Side-chain requirements of a minibinder against a STAS/SEC14 domain-containing protein

The target was a STAS/SEC14 domain-containing protein from Bacillales, and the sequence used may represent a single domain of it.

Target sequence: MTLPISEVQLADMSGIEVKYYIGAAANRTYDKILLIAYAGQYGFGSSGNSDARFMSAMGVAAMEAWDPSGVILDWSELHYEWGDMLDIVLDIGSAKDVEEPFPLAVIVGPHCEEAVRTLLLGIHSTESLDKFDWVHRDRESAWRYIEAQLAAYA

Starting minibinder, 67 residues: GISEKQIKNAVDMLIYAVDKKGDPERAADALQDEVNELGEDLLDLMLDYIEENNLSQEVYDLIEDFQ

Structure prediction before any mutation:
Amino acid sequence: MTLPISEVQLADMSGIEVKYYIGAAANRTYDKILLIAYAGQYGFGSSGNSDARFMSAMGVAAMEAWDPSGVILDWSELHYEWGDMLDIVLDIGSAKDVEEPFPLAVIVGPHCEEAVRTLLLGIHSTESLDKFDWVHRDRESAWRYIEAQLAAYA
Amino acid sequence: GISEKQIKNAVDMLIYAVDKKGDPERAADALQDEVNELGEDLLDLMLDYIEENNLSQEVYDLIEDFQ
């Protein structure tokens, strides 16, 4: 072997754990909703860039594999304090619908909520995440939001 | 080159770590990571940005001492 290659694994990019759950929206059996649960430590500042790329890659792969009609990013077990690159994970559905925004919700937990607020609104803002209808704090609320979005598109 | 958004984000990160969290050692470590990612030209650009916008003197001093 003369090629300068080494074996790599996507899991080497990040210690963040990813779990996938999928189900049908109520009364819309062909409309699948994918929930992606992210858990673990997101690196501070640019040391978290590999975490963001991994989270995005795993999200895009899942979107391709299961082709859902809506997605929930469950960050309830994510430990995230600072890092602008996390916003690329919010874009995993953008390629699927050029005319309408792809239905997406985020669940925040106690170890990422303030940092997500800072990501979306800036360090100097005093506004609440409650201004975003797609930001939720539990799976049931996020699921109902996606179901409502799917019903509106019908 | 290094964009204005990248400079602003790096300065805001240090303001957060120093002024809000009171952790200058963590701020210096994070600054090293930003320099490794974006290049050493970042430091003078951050100093200029802080001066132009009348921002934290403590963050300014941290960047000068980092050099």

The site on the target combined hydrophobic loop residues (Phe44, Trp82 and Ile123) with acidic groups (Glu81, Asp84 and Asp87) and a polar helical stretch (Ser46, Ser47 and Asn49). The starting binder met it with two helices. From helix 1, Met13 and Tyr16 lay against the target's Phe44 and Trp82. From helix 2, Arg26 formed a salt bridge with target Glu81, and Glu34 hydrogen-bonded to target Ser46.

All structures and outcomes described here were computed, and none was measured experimentally. Each step applied one or two edits to the baseline, the best binder at that point, and was judged against it.

1. The edit D33H, in helix 2, decreased predicted affinity and was discarded. Asp33 had only grazed the target's Ser46 and Ser47, whereas histidine made a backbone hydrogen bond to Ser46 and also bonded to Ser47. These apparent gains did not explain the result, a reminder that added hydrogen bonds need not improve a design.

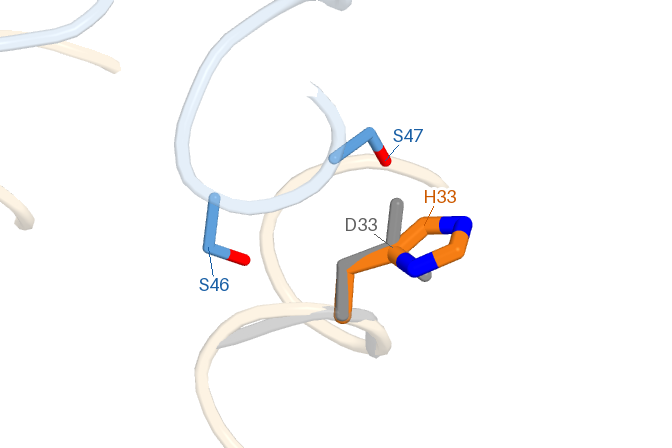
D33H beside target Ser46 and Ser47, with the old side chain in gray, the new one in orange and target residues in blue. Only one of the repeated predictions is pictured each time, with dashes for its possible hydrogen bonds; the discussion ignores those that don't recur across predictions.

2. Together, K21Q and E37P were predicted to be severely damaging and were dropped. Lys21 had lain at the fringe of target Glu81, and Glu37 near target Ser46 and Asn49, but the edited binder could not be placed reliably. Proline lacks a backbone amide hydrogen and may have disrupted helix 2, although neither edit was tested alone.

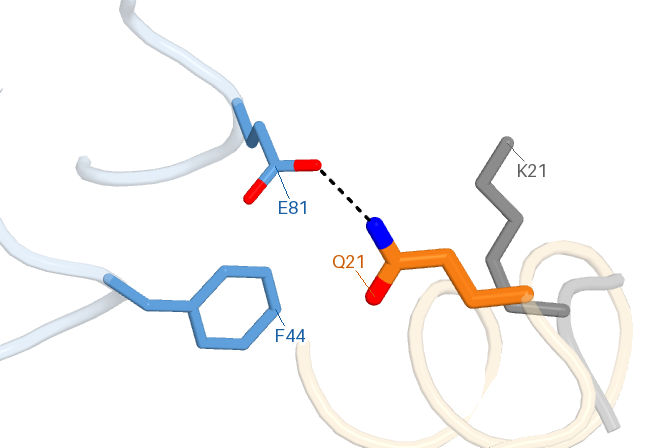
K21Q with target Phe44 and Glu81.

3. With K20R and N54D, the binder was more likely to bind, by the model, and both edits entered the baseline. In helix 1, Lys20 had formed a salt bridge with target Glu114. Arginine instead rested against target Ile123 and hydrogen-bonded to its backbone, despite the like charge of target Arg117 nearby. Loop residue 54 had no lasting target contact in either form, making Arg20 the likelier, though unproven, contributor.

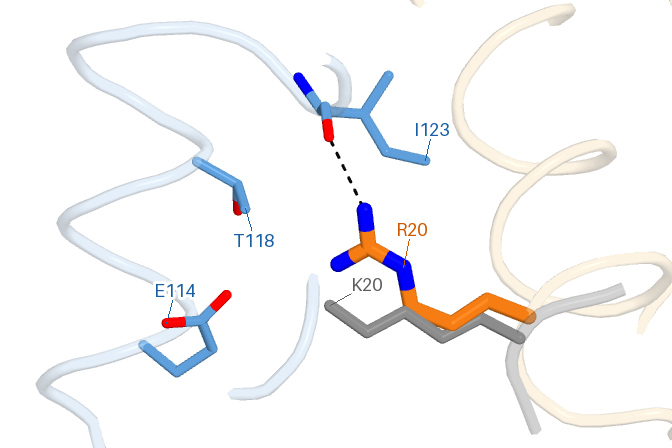
K20R with target Glu114, Thr118 and Ile123.

4. Combining Y16R and K21H in helix 1 sharply decreased predicted affinity, so the baseline stood. Tyr16 had packed among the target's Phe44, Glu81, Trp82 and Ile123 and hydrogen-bonded to Glu81, which Lys21 scarcely reached. No dependable complex emerged afterwards. Losing an aromatic ring from such hydrophobic surroundings was a plausible cause, but the two edits were not separated.

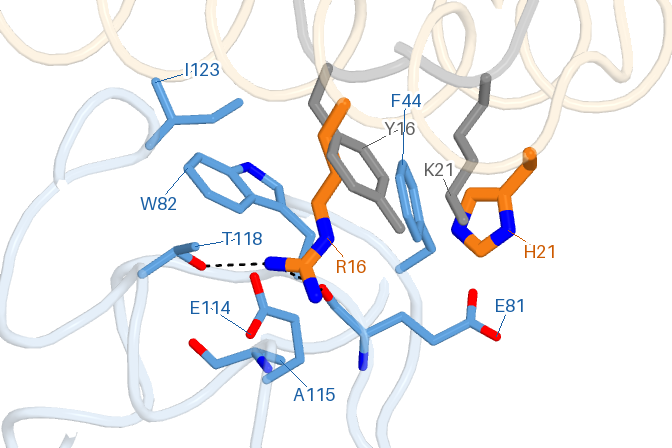
Y16R and K21H with target residues including Phe44, Glu81, Trp82 and Ile123.

5. The conservative edit E37D left the binder less likely to bind, by the model, and was not kept. From helix 2, Glu37 had brushed the target's Ser46, Asn49 and Arg53, while the shorter aspartate reached only Ser46 and Asn49. Such marginal contacts offered no clear explanation.

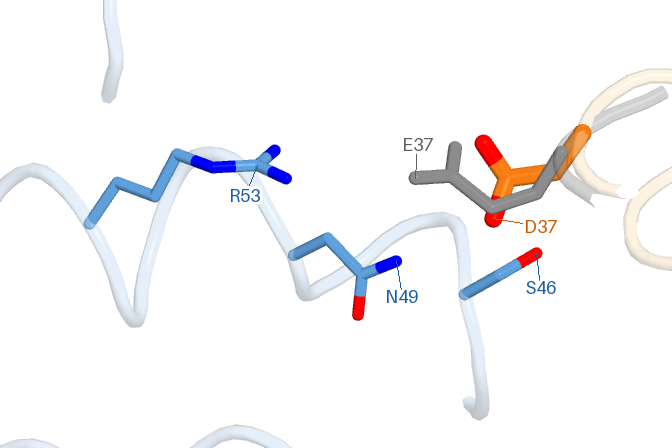
E37D with target Ser46, Asn49 and Arg53.

6. On its own, R20T was predicted to be highly damaging, and Arg20 was retained. Arginine had packed against target Ile123 and bonded to its backbone; with threonine, the binder's position became uncertain. A short, β-branched side chain probably could not reach that loop, and may also have suited helix 1 poorly.

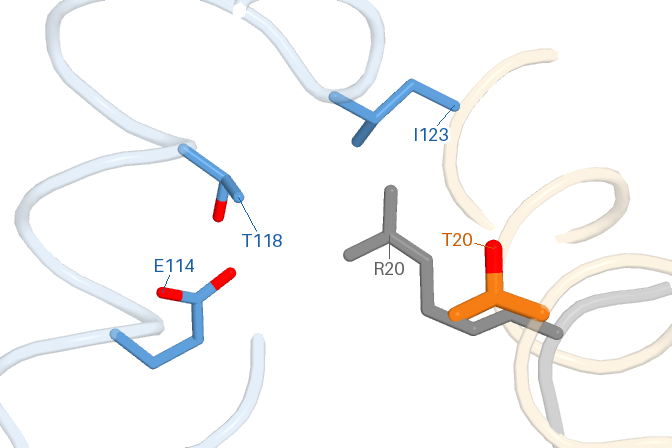
R20T with target Glu114, Thr118 and Ile123.

7. Predicted affinity increased with A17L, which was carried forward. Ala17, in helix 1, had hardly met target Phe44, whereas leucine packed against it. Elsewhere, binder Glu37 settled onto target Ser46. The larger aliphatic side chain presumably covered hydrophobic surface that alanine had left exposed.

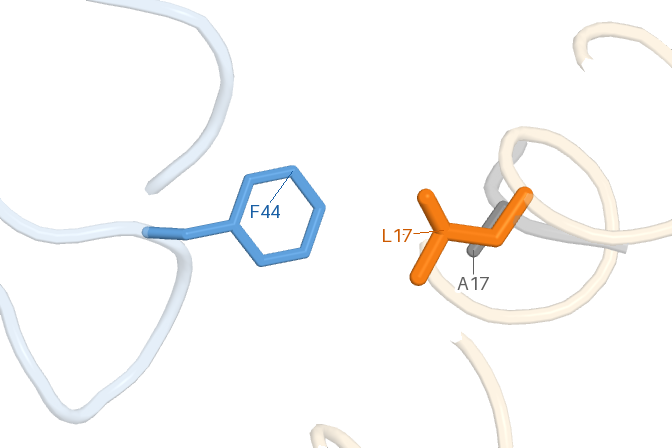
A17L with target Phe44.

8. The pair Y16L and E34Y made the binder far less likely to bind, by the model, and was rejected. Leu16 still met the target's Trp82 and Ile123 but lost Phe44 and Glu81. Tyr34 lay against target Gly45 and Ser46, without glutamate's hydrogen bonds to Ser46. Binder Glu37 also lost its packing, while Lys21 gained a salt bridge to target Glu81. That new bridge apparently could not offset the combined losses.

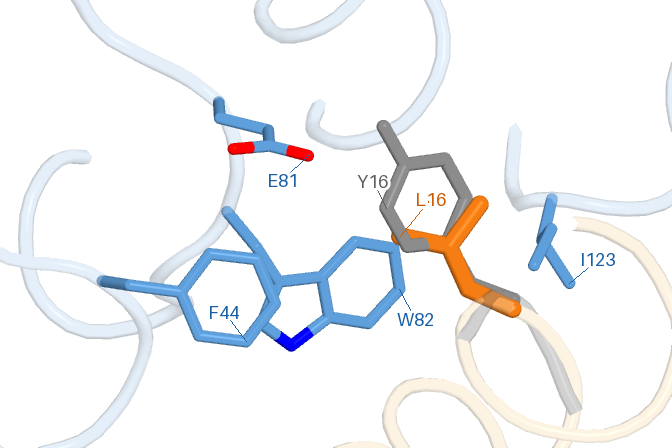
Y16L with target Phe44, Glu81, Trp82 and Ile123.

9. A large decrease in predicted affinity followed L17F and R26M, and neither was adopted. Phe17 packed against target Phe44 as leucine had, but Met26 lost arginine's contact with that ring and its salt bridge to target Glu81. Binder Tyr16 exchanged its Phe44 packing and Glu81 hydrogen bond for contacts with target Glu114 and Thr118, and Arg20 bonded to the backbone of target Ser125. The pair thus seemed to shift the interface beyond the edited positions.

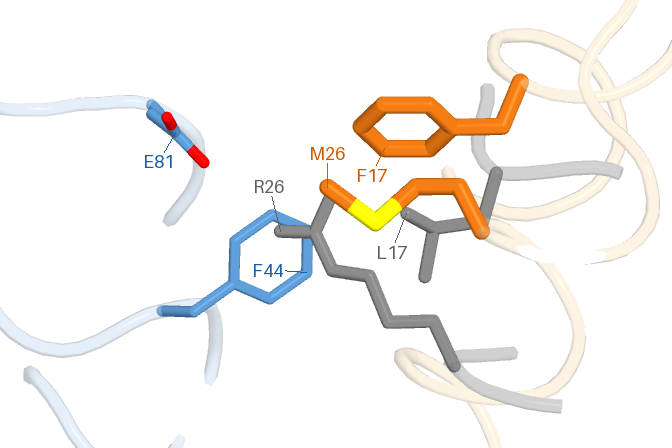
L17F and R26M with target Phe44 and Glu81.

10. The edits A10V, in helix 1, and Q57E, in helix 4, were predicted to be advantageous and joined the baseline. Neither position touched the target consistently before or after, so the contacts did not account for the gain. Altered packing or charge within the binder was possible, but neither edit could be credited individually.

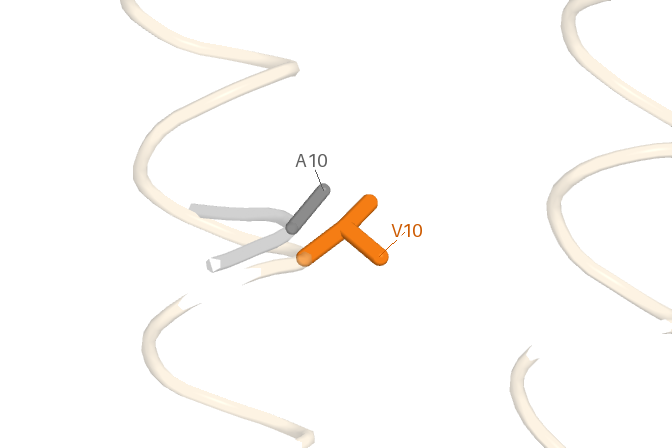
A10V, with no target residue close enough to be drawn.

11. Introducing M13K with E37I greatly decreased predicted affinity, leaving the baseline unchanged. Met13 had lain against the target's Phe44 and Trp82, and Glu37 against target Ser46; the variant had no well-defined binding mode. Burying a charged amine beside those rings was probably costly, although Ile37 may have contributed.

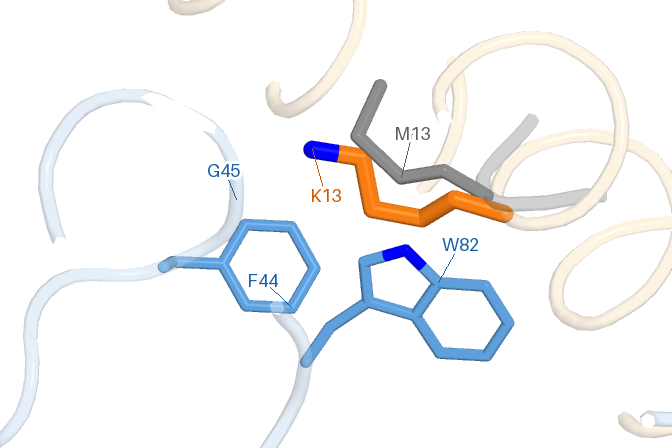
M13K with target Phe44, Gly45 and Trp82.

12. The helix 2 edits R26Y and E34L were predicted to be strongly damaging and were set aside. They removed the groups that had formed the salt bridge to target Glu81 and the hydrogen bonds to target Ser46, and the resulting complex was too uncertain to interpret. One or both of these polar anchors likely mattered.

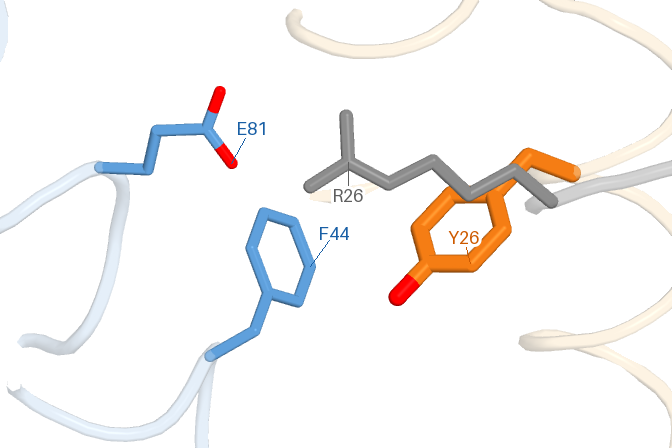
R26Y with target Phe44 and Glu81.

13. After K5H and A30F, the binder was much less likely to bind, by the model, and both edits were discarded. Lys5, in helix 1, had paired with target Asp87, and Ala30, in helix 2, had sat against target Phe44. No reliable placement remained. A lost salt bridge, crowding by the bulky ring, or both could have been responsible.

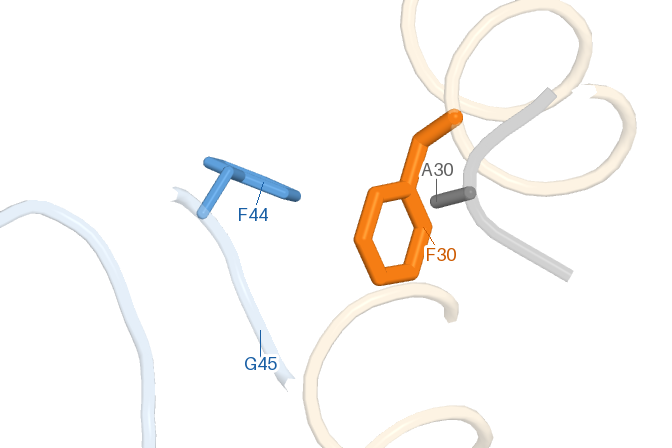
A30F with target Phe44 and Gly45.

14. Predicted affinity decreased steeply when the reversion L17A was combined with L62F, so Leu17 and Leu62 stayed. Alanine again only skimmed target Phe44. The binder also lost Asn9's hydrogen bond to target Trp82, Tyr16's packing on target Ile123 and Glu37's on target Ser46. This agreed with step 7, though residue 62, in helix 4 and without stable target contact, might have affected the fold.

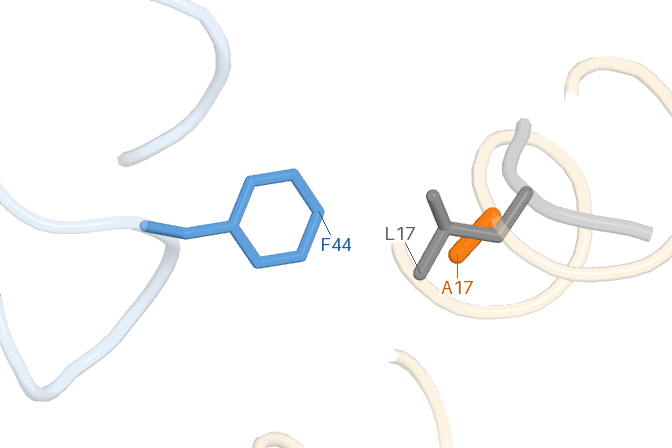
L17A with target Phe44.

15. Jointly, M13Y and E34R were predicted to be very damaging and were not retained. Met13 had fitted against the target's Phe44 and Trp82, and Glu34 had hydrogen-bonded to target Ser46, but the new contacts could not be established. Tyrosine may have been too bulky, and arginine could not accept hydrogen bonds as a carboxylate does.

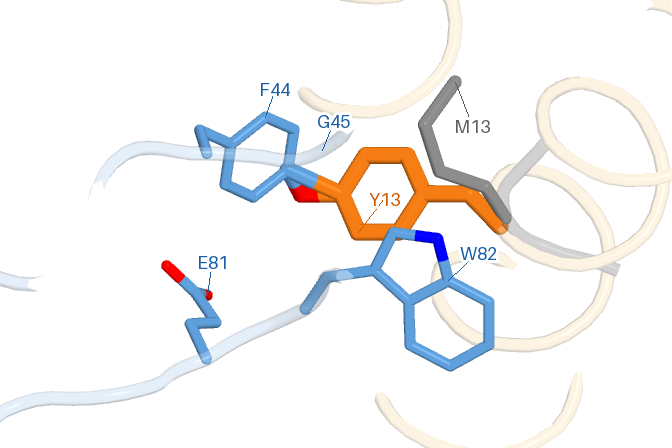
M13Y with target Phe44, Gly45, Glu81 and Trp82.

16. The single edit M13N greatly decreased predicted affinity and was rejected. Without methionine against the target's Phe44 and Trp82, the binder found no convincing orientation. This step isolated position 13 and, consistent with the lysine and tyrosine variants, suggested a need for a flexible, nonpolar side chain.

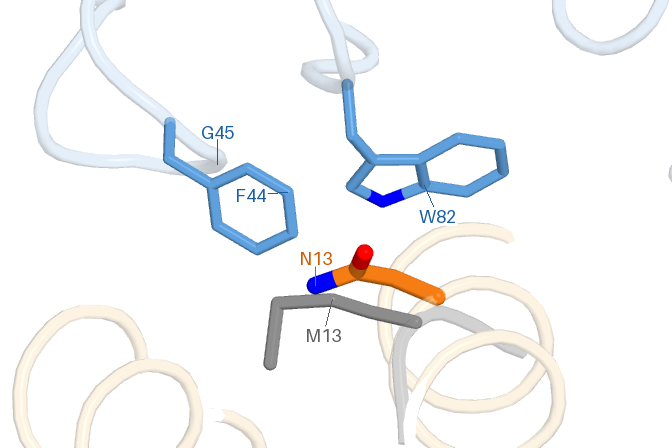
M13N with target Phe44, Gly45 and Trp82.

17. The charge-preserving edits K21R and R26K made binding far less likely, by the model, and the baseline was kept. Arg21 gained a salt bridge to target Glu81, while Lys26 lost that bridge but still packed against target Phe44. The position and geometry of the charge therefore seemed important, although the effects of the two edits were confounded.

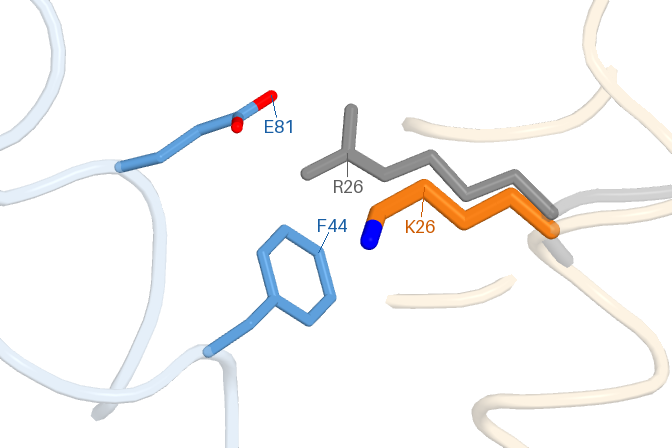
R26K with target Phe44 and Glu81.

18. The combination of R20Q and E37A was predicted to be tolerated, performing about as well as the baseline without replacing it. Gln20 kept the packing against target Ile123 but not the backbone hydrogen bond, and Ala37 only lightly touched target Ser46. Unless the edits offset each other, neither that bond nor Glu37's packing appeared essential.

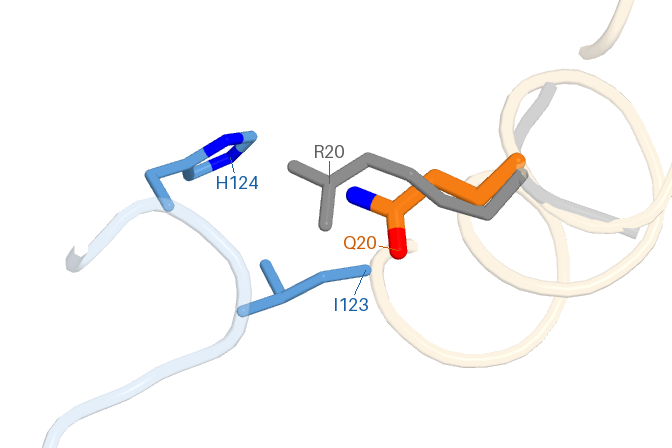
R20Q with target Ile123 and His124.

The best design was the baseline established in step 10, carrying A10V, A17L, K20R, N54D and Q57E. It was far more likely to bind than the starting design, by the model, and its interface was predicted with confidence.

Final sequence: GISEKQIKNVVDMLIYLVDRKGDPERAADALQDEVNELGEDLLDLMLDYIEENDLSEEVYDLIEDFQ

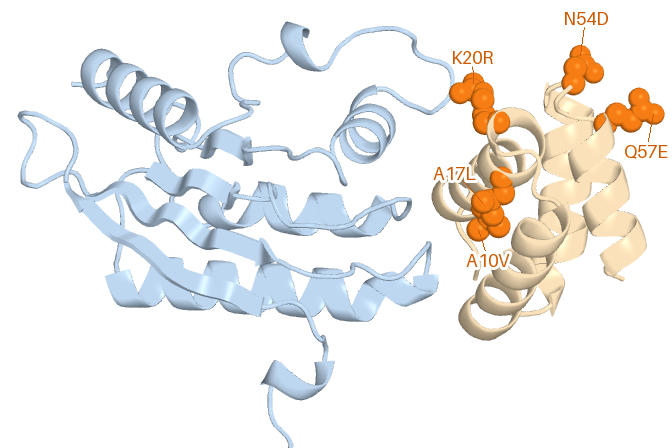
The final complex, with the target in pale blue, the binder in pale orange and side chains that differ from the start as orange spheres.

Overall, the predictions favored a binder that covered the target's Phe44, Trp82 and Ile123 with closely fitting side chains. In helix 1, these were a flexible, nonpolar Met13, an aromatic Tyr16 that also hydrogen-bonded to target Glu81, and leucine rather than alanine at position 17. Position 20 appeared to need a long side chain able to lie against target Ile123, such as arginine or possibly glutamine. In helix 2, the favored arrangement paired Arg26 with target Glu81, set a small Ala30 against target Phe44 and bonded Glu34 to target Ser46. Support for these three, and for the bridge from binder Lys5 to target Asp87, came only from paired edits.

The predictions disfavored asparagine at binder position 13, threonine at 20, histidine at 33 and aspartate at 37. Less directly, they argued against replacing Tyr16, Arg26 or Glu34, enlarging Ala30, or placing proline at position 37. New polar contacts at the periphery did not rescue designs that had lost the central ones.